Minibinder design against a bacterial short-chain dehydrogenase

The target is a bacterial short-chain dehydrogenase.

Target sequence: MVNLASIAGLRPTAQVIPYAASKAAIVNMTVSFARLLAPEVRVNAVAPGWMEGRWMQAALGPEYDRLMERRAQRTPLRRVATADDVAQTIVGLVADNDFVTGQTVVIDGGYSIVA

Starting binder sequence: MKKKELIKKIAELIEKAQEELGDEVNLLTILVRREGDEYSPVIEGQVATKKVKKKMVKVINEVFPDLGVSEEDVSSFDN

All structures and effects on binding described here are computed, and none has been measured.

Round 1 makes N26H in the binder's first strand, where Asn26 only grazes target Ala5 and Ile26. Predicted affinity is higher than for the starting design, so this variant becomes the incumbent, the design that later substitutions build on. His26 only brushes target Ser6 and Ile7. Elsewhere, binder Lys3 gains target Ala95, and binder Ile14 replaces Gln18 against target Met51, so the benefit may be indirect.

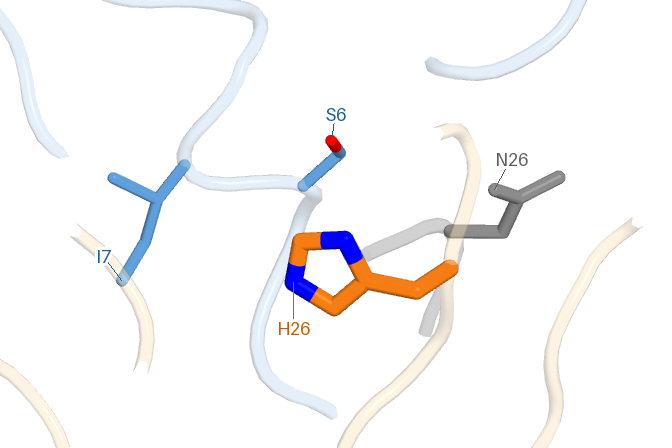
N26H is shown with the old side chain gray, the new one orange, and target Ser6 and Ile7 blue. Only one of the repeated predictions is pictured each time, with dashes for its possible hydrogen bonds; the discussion ignores those that don't recur across predictions.

Round 2 tries Q18H+G22K+L28V+T29L. Binder Gln18 rests on target Ile7 and Trp55, which Gly22 skims; Leu28 pairs its backbone with target Leu4, and Thr29 touches target Met1 and hydrogen-bonds to Asn3. Predicted affinity is lower than the incumbent's. In a shifted pose, His18 bonds to the backbone of target Leu10, Val28 pairs with target Ile7, and binder Ile30 loses target Val2 and Ile90. The altered strand pairing may be the cost, though no substitution is isolated.

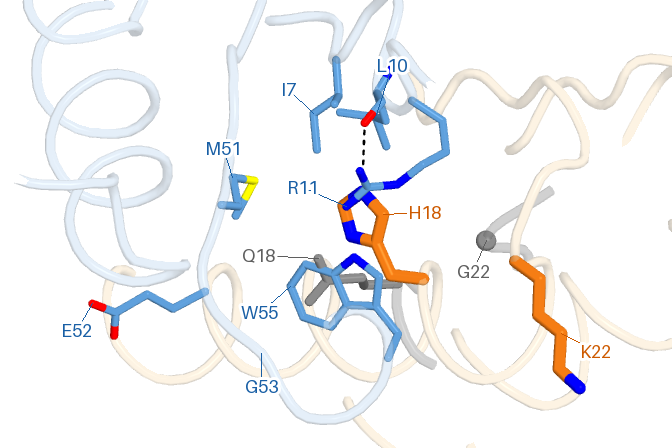
Q18H+G22K is shown among target residues including Ile7, Leu10, Arg11 and Trp55.

Round 3 tests K4E in the binder's first helix, where Lys4 has no lasting contact with the target. Predicted affinity is about the same, and the incumbent stays. Glu4 also finds no partner, which probably explains why reversing the charge matters little.

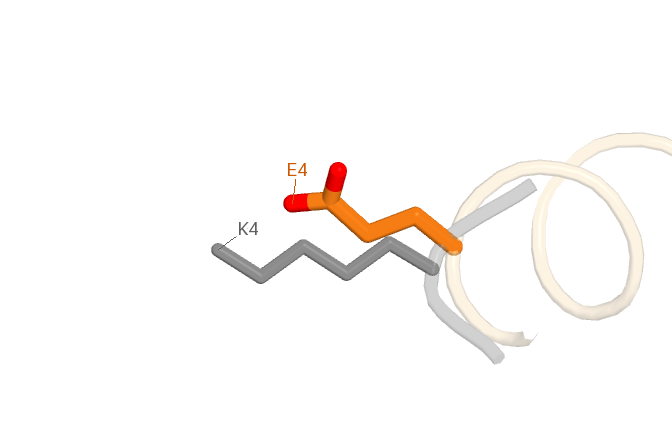
K4E is shown with no target residue near enough to draw.

Round 4 makes F77D at a binder loop position with no stable target contact. The result is higher predicted affinity, and F77D joins N26H in the incumbent. Asp77 makes no stable contact either, but the pose moves: binder Ile7 gains target Ala87, Gln18 regains target Met51, and Asp23 leaves target Arg11. Contacts at position 77 do not explain the gain.

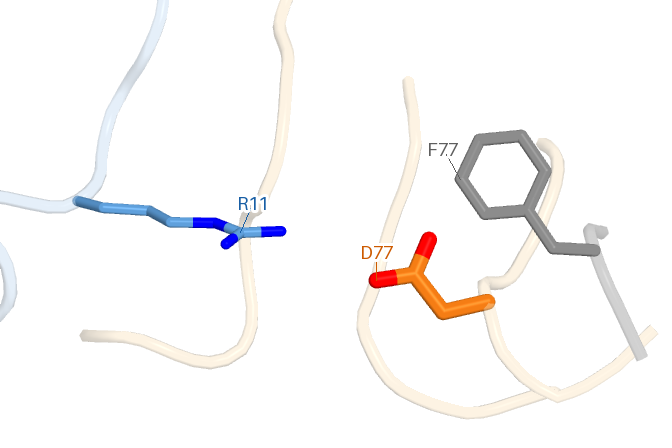
F77D is shown with target Arg11.

Round 5 combines K3Y+Q18V+G22L+V32Y. Binder Lys3 lies against target Val91 and Ala95 and forms a salt bridge with Asp96. Gln18 touches target Met51 and Trp55, Gly22 skims that tryptophan, and Val32 sits on target Val94. Predicted affinity is much lower, and the set is dropped. Tyr3 trades the salt bridge for a hydrogen bond, Val18 keeps only Trp55, and binder Ile10 and Ile30 both lose target Ile90. Lost charge pairing and looser hydrophobic packing are both plausible causes.

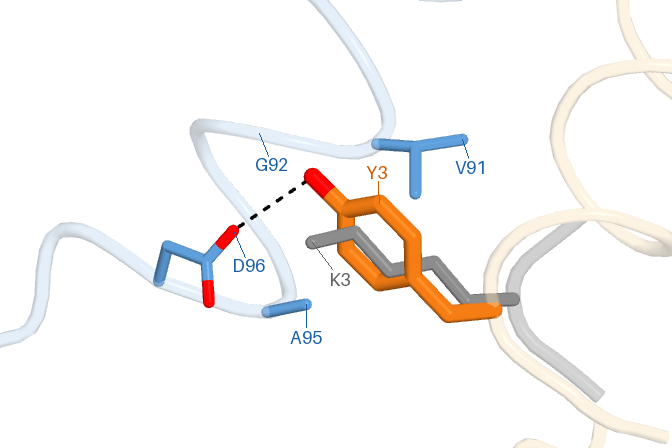
K3Y is shown beside target Val91, Gly92, Ala95 and Asp96.

Round 6 tries L27Y in the first strand, where binder Leu27 leans on target Ile26. Predicted affinity comes out lower, so leucine stays. Tyr27 meets target Met29 instead, suggesting that the larger, more polar ring fits poorly where leucine met an aliphatic partner.

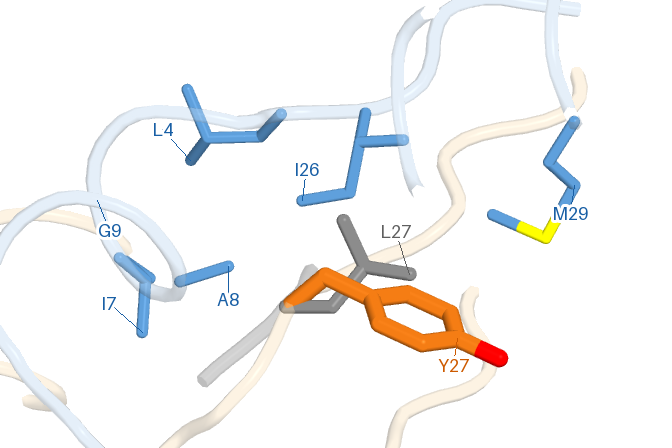
L27Y is shown with nearby target residues, including Ile26 and Met29.

Round 7 makes K3R+E15S+E19R+Y39D. Binder Lys3 and Glu19 form salt bridges with target Asp96 and Arg54 respectively, Glu15 touches target Ala83, and Tyr39 covers target Ala95. The variant has much lower predicted affinity and is set aside. Arg3 keeps its bridge, but Arg19 brings positive charge up to Arg54, while Ser15 and Asp39 hardly reach their alanines. The pose shifts, and binder Arg34 loses its bridge to target Asp98. Repulsion and lost packing may both contribute.

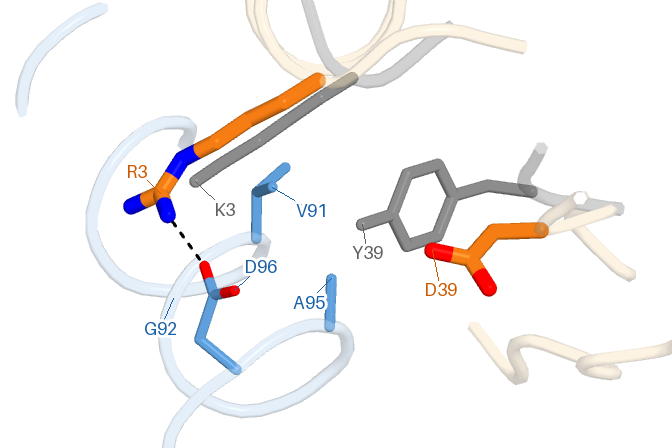
K3R+Y39D is shown with target Val91, Gly92, Ala95 and Asp96.

Round 8 tests I10L in the first helix, where binder Ile10 contacts target Ala87 and Ile90. Predicted affinity is essentially unchanged, and Ile10 is retained. Leu10 keeps only Ile90, which suggests that a similar aliphatic side chain reaching that residue is enough.

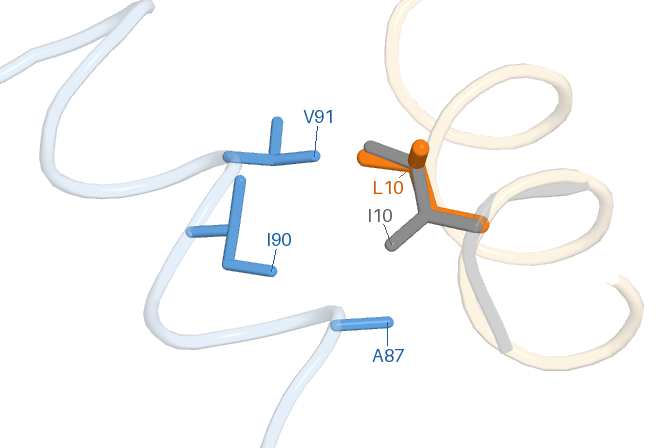
I10L is shown against target Ala87, Ile90 and Val91.

Round 9 combines Q18L+R34E+V42S+G45A. Binder Gln18 touches target Met51 and Trp55, while Arg34 bonds to the backbone of target Ala95 and pairs with Asp98. Val42 and Gly45, in the binder's second strand, have no persistent target partner. Predicted affinity is higher, and all four substitutions enter the incumbent. Leu18 lies on Trp55, Glu34 sits near the like-charged Asp98, and Ser42 and Ala45 remain off the interface. A nonpolar leucine against the indole ring could account for the gain, but the credit cannot be divided.

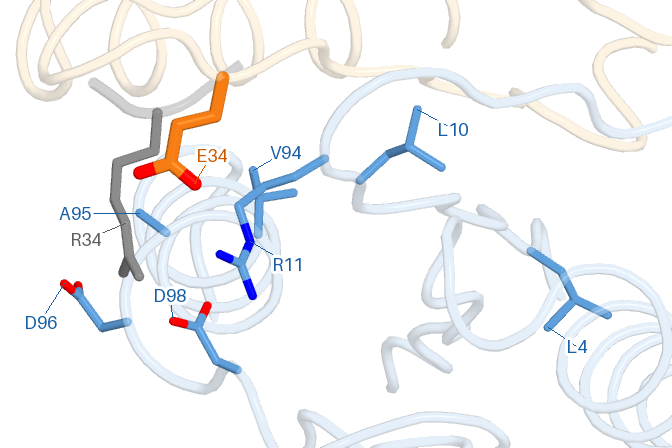
R34E is shown among target residues including Arg11, Ala95 and Asp98.

Round 10 tries A45W, replacing a binder alanine that makes no regular contact with the target. Predicted affinity is much lower, and Ala45 stays. Trp45 finds no target partner either, yet the pose changes. The contacts give no explanation; the large ring may disturb the binder's own packing.

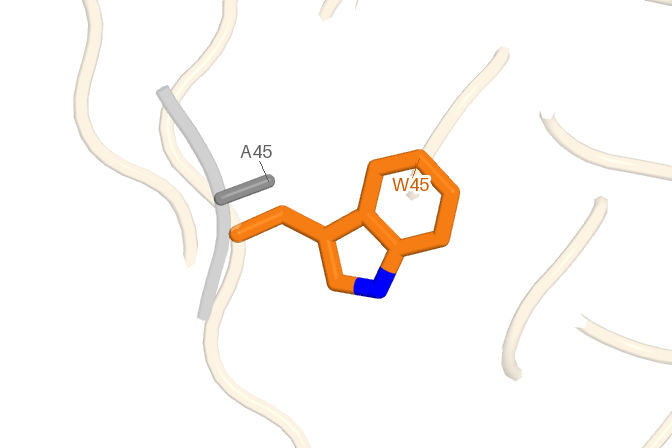
A45W is shown with no target residue within drawing range.

Round 11 makes L28V alone, with binder Leu28 now only brushing target Ala5 and Ser6. There is little change in predicted affinity, and the incumbent stands. Val28 settles against target Val16, a contact that apparently adds little.

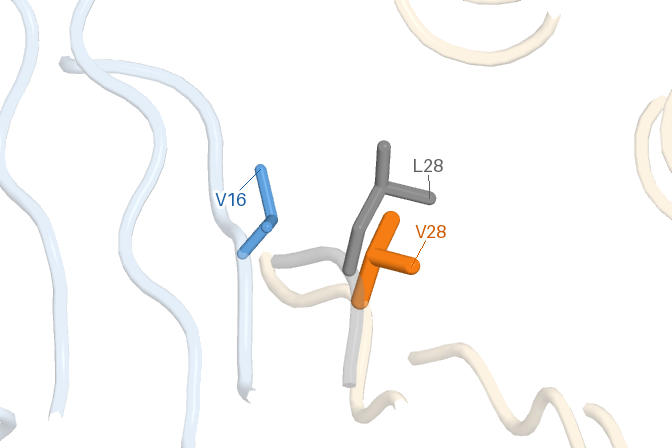
L28V is shown next to target Val16.

Round 12 tests E19G, removing the binder side chain that lies along target Arg54. Predicted affinity holds about level, so Glu19 is kept. Gly19 scarcely reaches target Arg54 and Trp55, but the pose shifts and binder Glu20 forms a salt bridge with the arginine. The neighbouring acid may compensate.

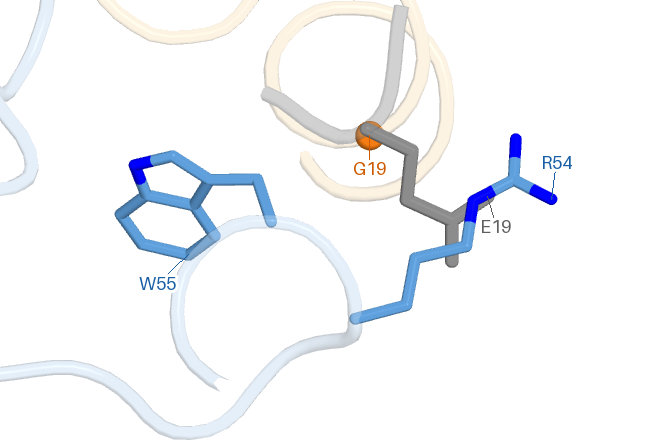
E19G is shown with target Arg54 and Trp55.

Round 13 makes E34K, where binder Glu34 sits close to target Asp98. Predicted affinity is about the same, and the substitution is not carried forward. Lys34 removes the like-charge pairing and bonds to the backbone of target Ala95. Binder Glu19 gains a bridge to target Arg54, while Leu27 loses target Ile26. These changes may cancel, or charge at position 34 may matter little.

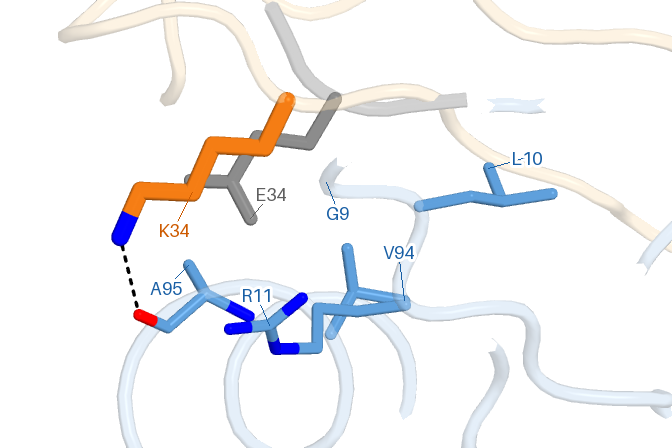
E34K is shown with target residues including Arg11, Val94 and Ala95.

Round 14 tries L18M+E19S+L28Y+E44L. Binder Leu18 rests on target Trp55 and Glu19 on target Arg54; Leu28 grazes target Ala5 and Ser6, and Glu44 has no settled contact. With lower predicted affinity, the variant is not kept. In a shifted pose, Met18 reaches target Met51 as well as Trp55, Tyr28 pairs with the backbone of target Leu4, and Ser19 largely lets go of Arg54. Binder Thr29 also regains target Met1 and Asn3. The added contacts bring no net benefit, and the cause of the drop is unclear.

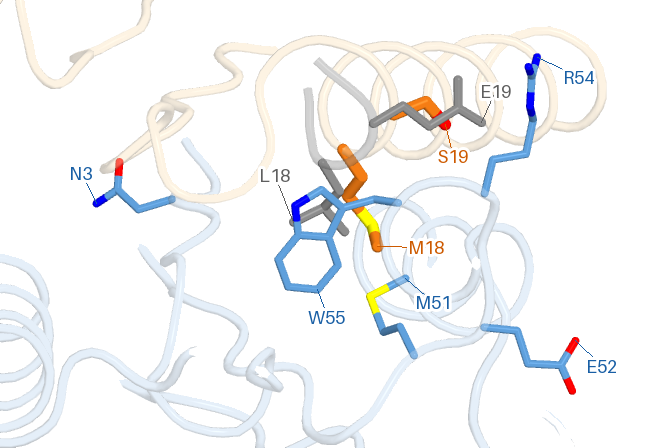
L18M+E19S is shown with target residues including Met51, Arg54 and Trp55.

Round 15 combines L6Y+D23T+V32W+E44Y. Binder Leu6 and Val32 sit on target Val91 and Val94 respectively, while binder Asp23 and Glu44 lack stable partners. Predicted affinity is much lower, leaving the incumbent in place. Tyr6 and Trp32 touch the same valines, but binder Ile10 loses target Ile90. That loss also accompanies an aromatic at position 32 in round 5, so bulky rings may prop the helix away from the target.

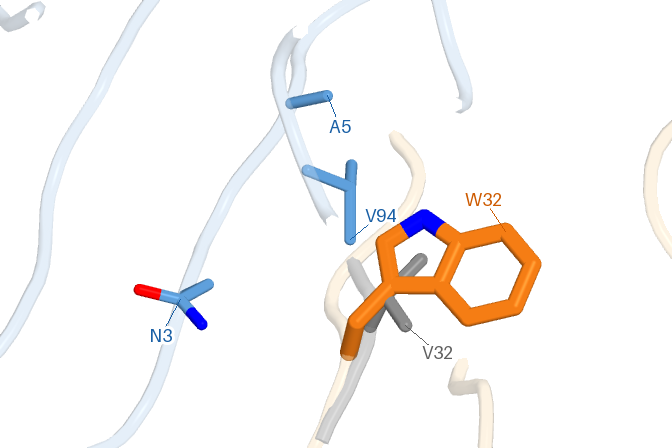
V32W is shown with target Asn3, Ala5 and Val94.

Round 16 makes L6D+I10K+E19N+Q46E. Binder Leu6 contacts target Val91, Ile10 contacts target Ala87 and Ile90, Glu19 lies along target Arg54, and Gln46 has no lasting partner. Predicted affinity is much lower, and the incumbent remains. The variant cannot be placed reliably on the target, so its contacts are unknown. Charges at positions 6 and 10 would probably be costly to bury against this nonpolar surface.

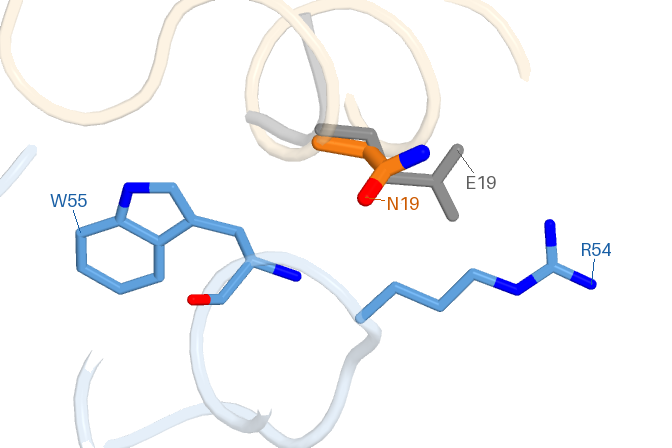
E19N is shown near target Arg54 and Trp55, with the variant laid onto the incumbent's pose.

The best design overall is the incumbent from round 9, carrying Q18L+N26H+R34E+V42S+G45A+F77D. Its predicted affinity is much higher than the starting design's, and its interface is modelled with confidence.

Final binder sequence: MKKKELIKKIAELIEKALEELGDEVHLLTILVREEGDEYSPSIEAQVATKKVKKKMVKVINEVFPDLGVSEEDVSSDDN

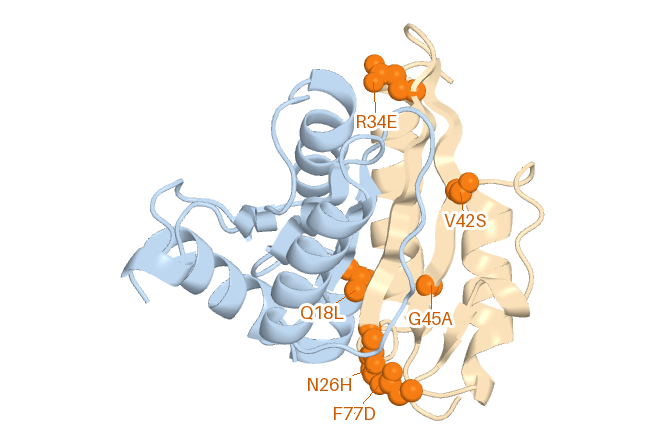
The final complex is shown with the target pale blue, the binder pale orange, and side chains that differ from the start as orange spheres.

The predictions favor a binder whose first helix lays Leu6, Ile7, Ile10, Ala11 and Ile14 across the largely nonpolar target surface of Ala83, Val86, Ala87, Ile90 and Val91. Aliphatic side chains suit this face, and leucine serves about as well as isoleucine at position 10. At one end, binder Lys3 supplies a positive partner for target Asp96. At the other, Leu18 covers target Trp55, although its benefit is never isolated, and an acid at binder position 19 or 20 can meet target Arg54. From the binder's strands, the predictions favor leucine over tyrosine at 27 against target Ile26, and retain a compact Val32 on target Val94 and Tyr39 over target Val94 and Ala95. Binder His26 and Asp77 each raise predicted affinity with little or no direct contact, while position 34 accepts either charge.

The clearest things to avoid are tryptophan at binder position 45 and tyrosine at 27. Evidence from combined substitutions also argues against charges at 6 and 10, large aromatics at 6 and 32, a positive residue facing target Arg54, and aspartate in place of binder Tyr39.